The target is a DUF302 domain-containing protein from Bacillota.

Target sequence: MFDYTVTSQKSFQEAIDSLKEALISIKFGVLWELDVPGKLQEKGVQYKRNFRILEVCNPQKAKEALEADIRVGYFLPCKIVVYVKDDITQIGTIRPTTMIQMFNNTALHSFAHEVEQELIKAIDMAK

Starting minibinder sequence: GPVAASELAGMPFEELRAAVEEVLATGGVDVEEYISALIDALKELYPDDEYRFPLEVLRDEARNTDDEAELYRILRWIIRGFARVNQ

Computed backbone of the complex, before any changes:
């Protein structure tokens, strides 16, 4: 499966706030955040869908991943997206286990699974 | 009145939580100073380095925020994130 995405009955902003709280509890920081419609509008492109991208990092796990294979840096930091579709808030991420399939490095499989379970945990706490 | 930022050090978590919830409800403090003192107090309670990164990111955001409403949001995120850890 390409992604892990859930629906939430929370509003767009409430889901984002809850996600940030959940990330602290699993030792991830939010390094960067993009308000997609706001940024596109700033550049003269109309786009109205509520859509937020959060780049999140657990530095110990990032260090371990880069030591295992430096090419992991092409995919770090992890991204979680929050958006509204059909008036329903969605929270999702691409699965790390899917991303590492592009590498021929089986040492990453267990690590990718662990990170994936942590991201799923944060998303499930936030929904 | 709310507990002063200088008095947070050494408090157990439930007292820190109560102090922060009072500030969230009533205001009346320098919120950036309160965030910084809270982070220091939490690092003392939870001394392993696993929390250092998210707390330092939030400290930096608080220093760079020009909006008091965002400072209150940051304060709330910190205390509620640690509440989940202590369940």

All structures and effects on binding described here come from computational prediction, and none from measurement at the bench.

## Step 1: position 77

The mutation W to R at position 77 is classed as strongly affinity-enhancing in the prediction. In the binder's fourth helix, W77 lies against target D17, K20 and E21. Arginine keeps the contacts with K20 and E21, though it brings its positive charge close to the lysine's. Nearby, binder R80 gains a salt bridge to target E21, and binder R84 a hydrogen bond to target S18. These may help, but the contacts hardly account for so large a gain. R77 enters the parent sequence.

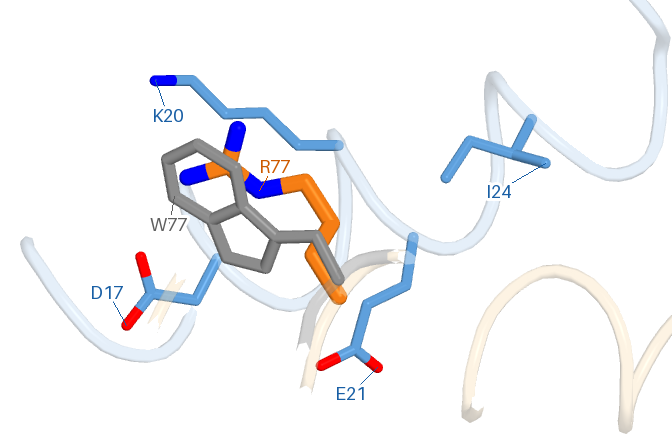
W to R at position 77, with the old side chain in gray, the new one in orange and target D17, K20, E21 and I24 in blue. Throughout, dashed lines are the polar contacts of just the one model drawn; some don't hold up in repeat predictions, and the text doesn't count them.

## Step 2: positions 28 and 43

Together, G to S at position 28 and K to I at position 43 boost predicted affinity for the target. Binder residue 28 sits in a loop and residue 43 in the second helix, and neither makes steady contact with the target before or after. The contacts therefore offer no explanation, and we cannot credit either mutation alone. Both are carried forward.

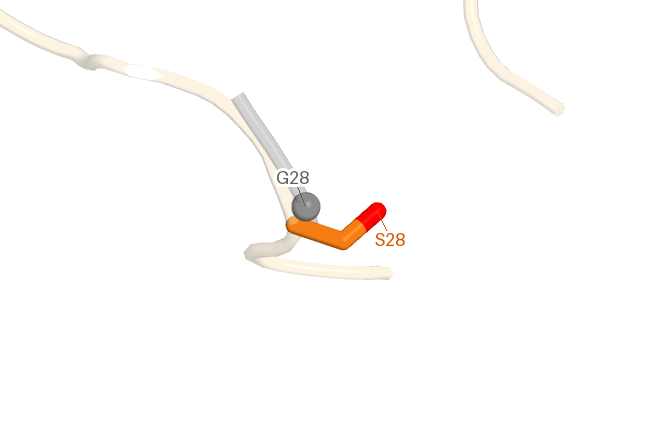
G to S at binder position 28, with no target residue near enough to draw.

## Step 3: position 29

Once V to A at position 29 is made, the binder is expected to grip the target about as tightly as the parent sequence does. Neither side chain at this loop position engages the target steadily, so trimming it presumably costs the interface nothing. The parent keeps V29.

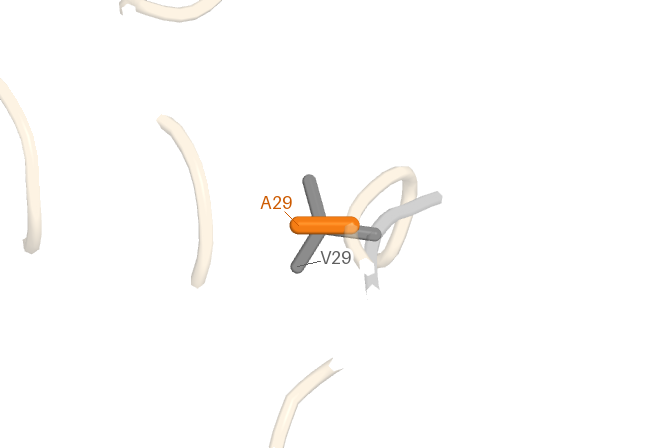
V to A at binder position 29, with no target residue close enough to show.

## Step 4: positions 54 and 73

Relative to the parent sequence, P to S at position 54 with R to I at position 73 makes a much poorer predicted binder. P54, in the third helix, rests against target K27 and F28. Serine trades that packing for a hydrogen bond to the F28 backbone, while binder E50 gains one to target N58. In the fourth helix, R73 only grazes target D17, and isoleucine loses even that. The lost nonpolar packing is a plausible cause, but the two mutations cannot be separated here. Neither is kept.

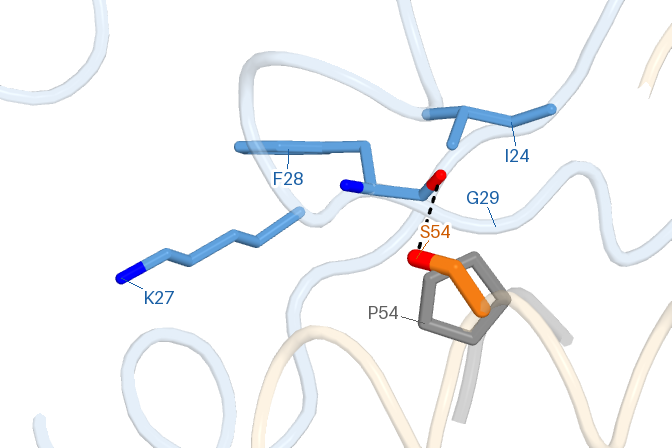
P to S at position 54, beside target I24, K27, F28 and G29.

## Step 5: position 53

Owing to F to W at position 53, the modelled complex weakens sharply. F53 reaches from the third helix to target G29, L31, C57 and P59, a largely nonpolar patch formed mostly by strands. Tryptophan meets the same residues, so the contacts alone do not explain the drop. Perhaps the bulkier indole fits this surface less well than a phenyl ring. F53 stays.

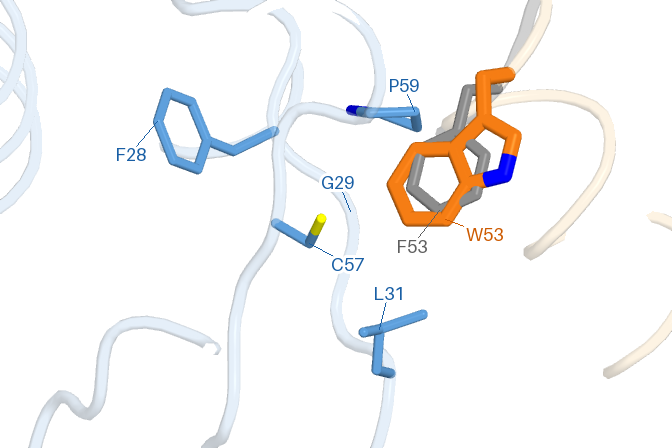
F to W at position 53, with target F28, G29, L31, C57 and P59.

## Step 6: position 78

The mutation I to M at position 78 falls in the affinity-reducing class, according to the prediction. Both side chains only brush target I24 from the fourth helix, leaving no obvious difference at the interface. The branched isoleucine may support the binder's own packing better than a flexible methionine does. The parent retains I78.

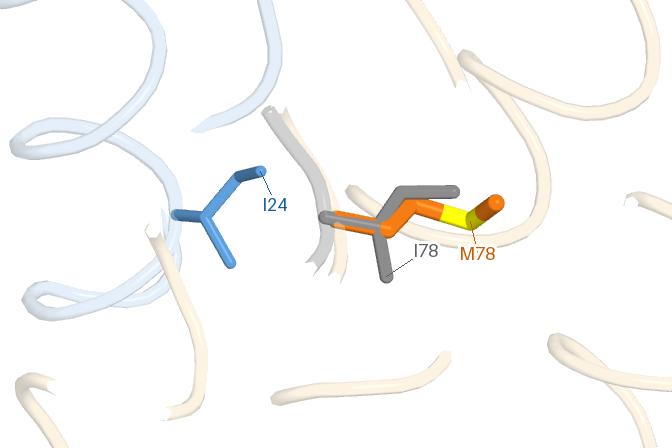
I to M at position 78, near target I24.

## Step 7: position 54

The P to V mutation at position 54 raises computed affinity for the target. Valine preserves proline's contacts with target K27 and F28 and also reaches I24. Binder F53 loses its contact with target G29, and binder E50 gains a hydrogen bond to target N58. That bond also appears with serine in step 4, so the likelier source of the gain is broader hydrophobic packing. V54 joins the parent sequence.

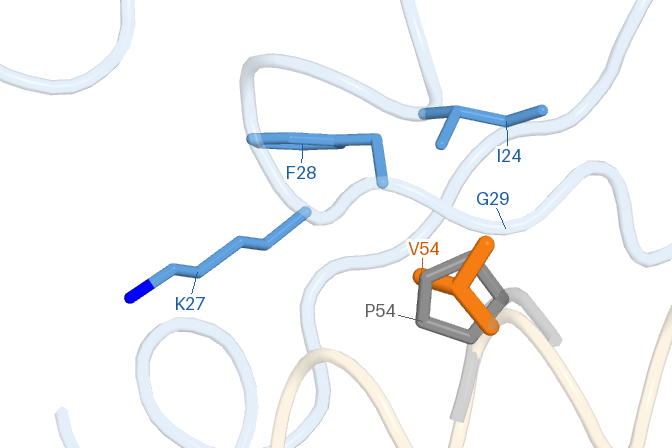
P to V at position 54, facing target I24, K27, F28 and G29.

## Step 8: position 84

With R to L at position 84, the binder is predicted to hold the target more tightly than the parent does. By this point R84, near the end of the fourth helix, is in contact only with target M125. Leucine keeps that contact and also settles against target E21 and S25. A hydrophobic side chain probably suits the methionine and the aliphatic stem of the glutamate better than a charged one. L84 is carried forward.

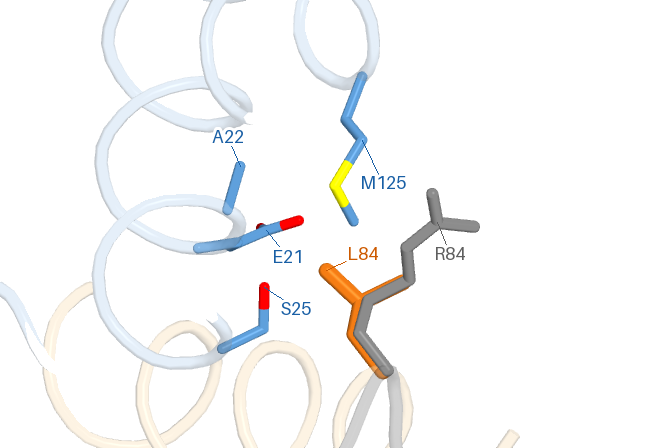
R to L at position 84, with target E21, A22, S25 and M125.

## Step 9: position 84

Compared with the parent sequence, L to T at position 84 gives a poorer binder in the prediction. Threonine still touches target S25 and M125 but no longer reaches E21. It is shorter and more polar than leucine, and less comfortable in a helix. Taken with the arginine result, this suggests that the site favors a sizeable nonpolar group. L84 remains.

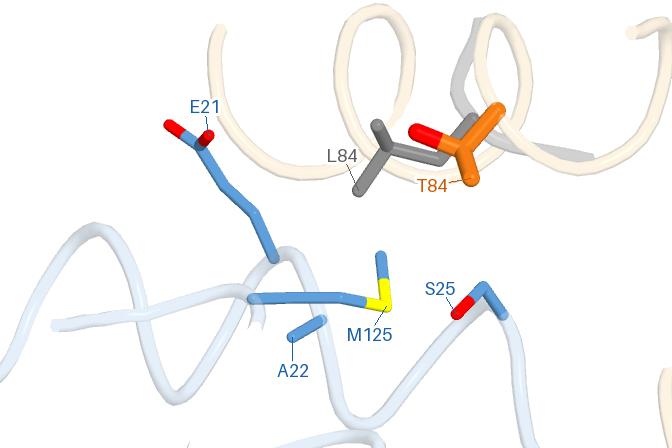
L to T at position 84, alongside target E21, A22, S25 and M125.

## Step 10: position 61

After E to D at position 61, the complex is computed to hold together much as before. E61, in the third helix, makes only glancing contact with target K20, which the shorter aspartate gives up. Binder E50, R77 and L84 also lose their contacts with target Q60, I24 and S25, respectively. These contacts seem to be marginal, since the outcome hardly moves. The parent keeps E61.

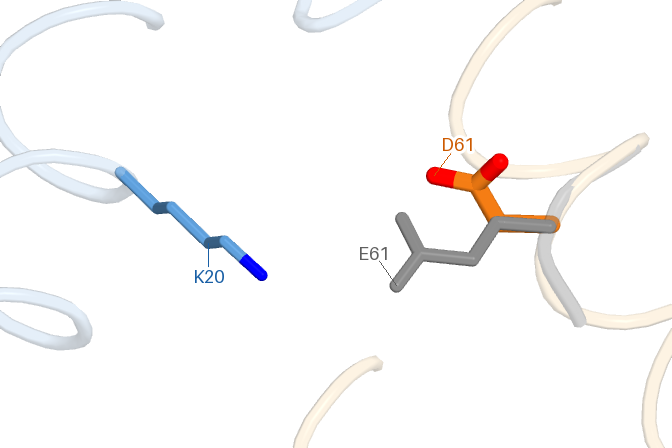
E to D at position 61, near target K20.

## Step 11: position 81

For G to A at position 81, the predicted classification is affinity-reducing. G81 lies in the fourth helix, just skimming target E21, I24 and S25. The added methyl presses against E21 and I24, while binder Y51 gains a hydrogen bond to the backbone of target S25 and binder V54 picks up target G29. Extra contacts evidently need not mean a better fit. My reading is that the two helices approach so closely here that even a methyl disturbs their seating. G81 stays.

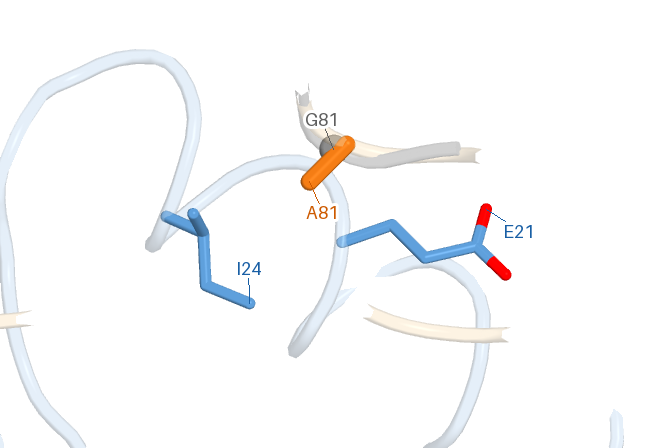
G to A at position 81, opposite target E21 and I24.

## Step 12: position 81

The G to E mutation at position 81 severely compromises predicted affinity. The prediction no longer places the binder on the target with confidence, so the new contacts cannot be read. Glutamate would put both bulk and negative charge beside target E21 and I24, where even alanine is unfavorable. Crowding, perhaps compounded by repulsion from E21, would fit both results. The glycine is retained.

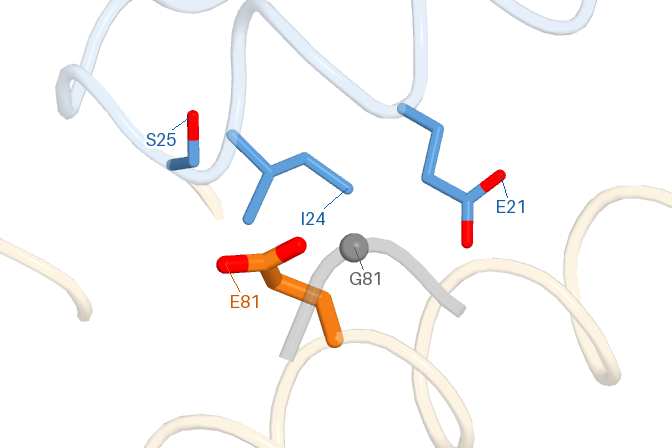
G to E at position 81, with target E21, I24 and S25.

## Step 13: position 51

Once Y to D at position 51 is in place, the binder is expected to grip more loosely than the parent does. Y51, in the third helix, lies against target K27. Aspartate keeps that contact and adds a salt bridge, but binder E50 loses its own bridge to the same lysine, and binder F53 loses target L31. The mutation thus appears to swap one ion pair for another while sacrificing an aromatic surface well suited to the lysine's long stem. Y51 stays.

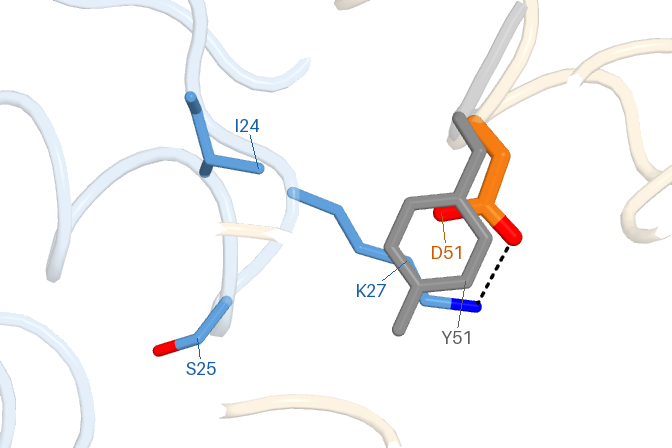
Y to D at position 51, beside target I24, S25 and K27.

## Step 14: position 82

Relative to the parent, F to K at position 82 yields a far poorer predicted binder. F82 sits against target I24 from the fourth helix, whereas lysine scarcely reaches it. The losses spread: binder E50 gives up its salt bridge to target K27, binder Y51 its contact with K27, and binder R80 its packing against target E21. The ring probably both covers I24 and helps brace the binder's third and fourth helices, jobs that a flexible, charged chain does badly. F82 is kept.

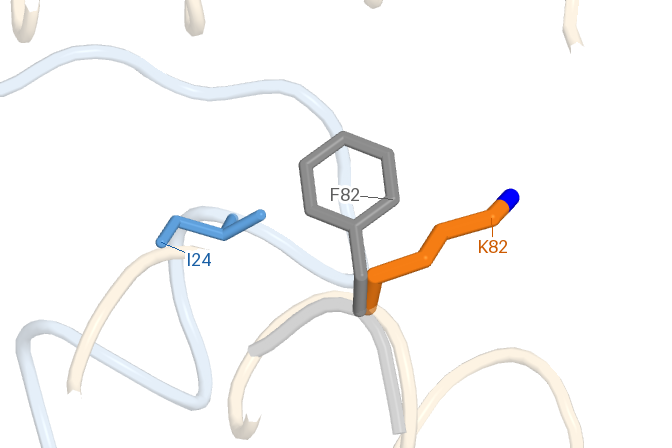
F to K at position 82, next to target I24.

## Step 15: position 85

As a result of V to H at position 85, the modelled complex weakens greatly. Both residues contact target S25 from the end of the fourth helix, but with histidine present, the neighboring binder L84 loses its contact with S25. That loss is well tolerated in step 10, so the contacts leave this drop largely unexplained. The larger, more polar ring may simply fit worse than a compact valine. V85 remains.

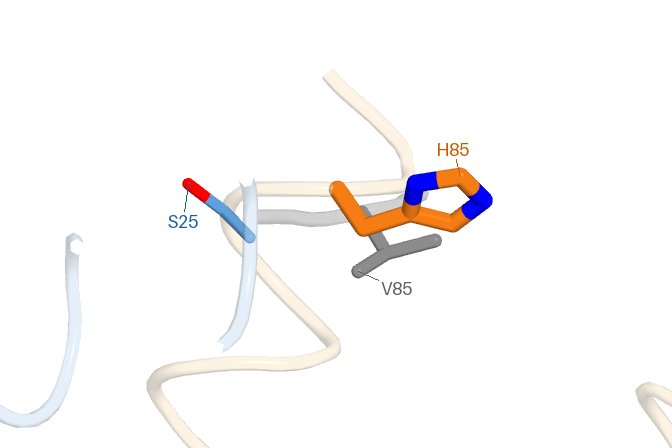
V to H at position 85, against target S25.

## Step 16: position 77

The reversion R to W at position 77 is classed as affinity-neutral in the prediction. Tryptophan keeps target K20 and E21, gives up I24, and gains packing and a hydrogen bond with D17. It removes the like-charge pairing with K20, but binder R80 loses its salt bridge to target E21, and binder E61 ends up near the similarly charged target E33. These changes may roughly cancel. Arginine's large advantage in step 1 therefore seems to depend on the surrounding sequence. The parent keeps R77.

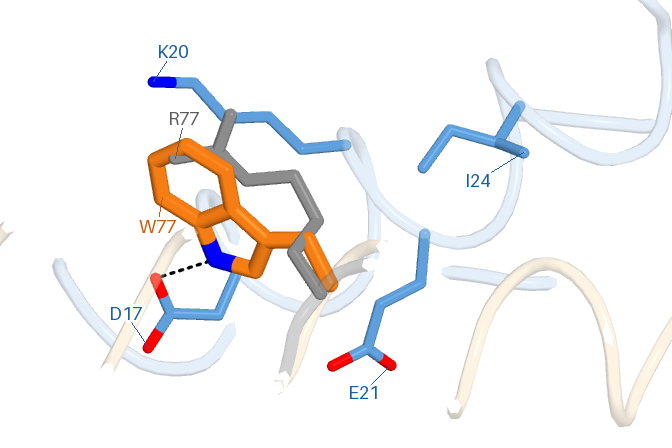
R to W at position 77, with target D17, K20, E21 and I24.

## The overall best design

The best design emerges from step 8 and carries S28, I43, V54, R77 and L84. It is predicted to bind far better than the starting design, with a confidently modelled interface.

Final sequence: GPVAASELAGMPFEELRAAVEEVLATGSVDVEEYISALIDALIELYPDDEYRFVLEVLRDEARNTDDEAELYRILRRIIRGFALVNQ

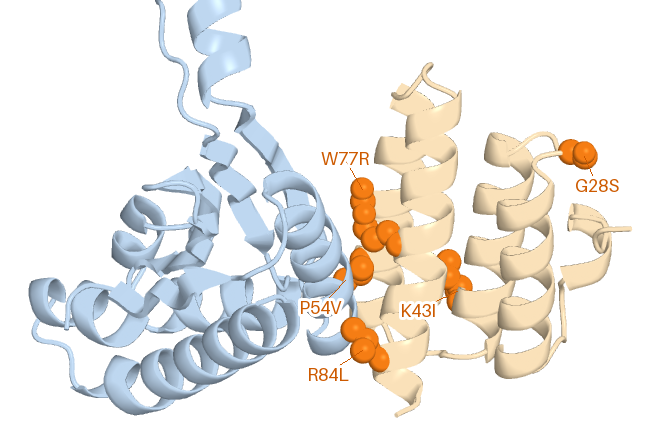
The whole final complex, with the target in pale blue, the binder in pale orange and side chains that differ from the start as orange spheres.

## What this target wants

The predictions favor a close, mostly nonpolar fit of the binder's third and fourth helices around target I24. Binder V54, L58 and F82 cover that residue, with V54 extending to target K27 and F28. Phenylalanine at position 53 suits target L31 and P59, leucine at 84 suits target E21, S25 and M125, and compact valine at 85 suits S25. Position 81 fares best as glycine, and position 78 prefers isoleucine to methionine.

Charged residues complete the modelled interface. Binder D48 and E50 pair with target K27, which binder Y51 flanks with its ring, and binder R80 pairs with target E21. Position 77 accepts arginine or tryptophan in the final background.

The predictions argue against adding a side chain at 81, enlarging the residues at 53 or 85, and putting polar or charged groups at 82 or 84, and probably at 54. They also disfavor trading the aromatic ring at 51 for an acid, even though it forms a salt bridge.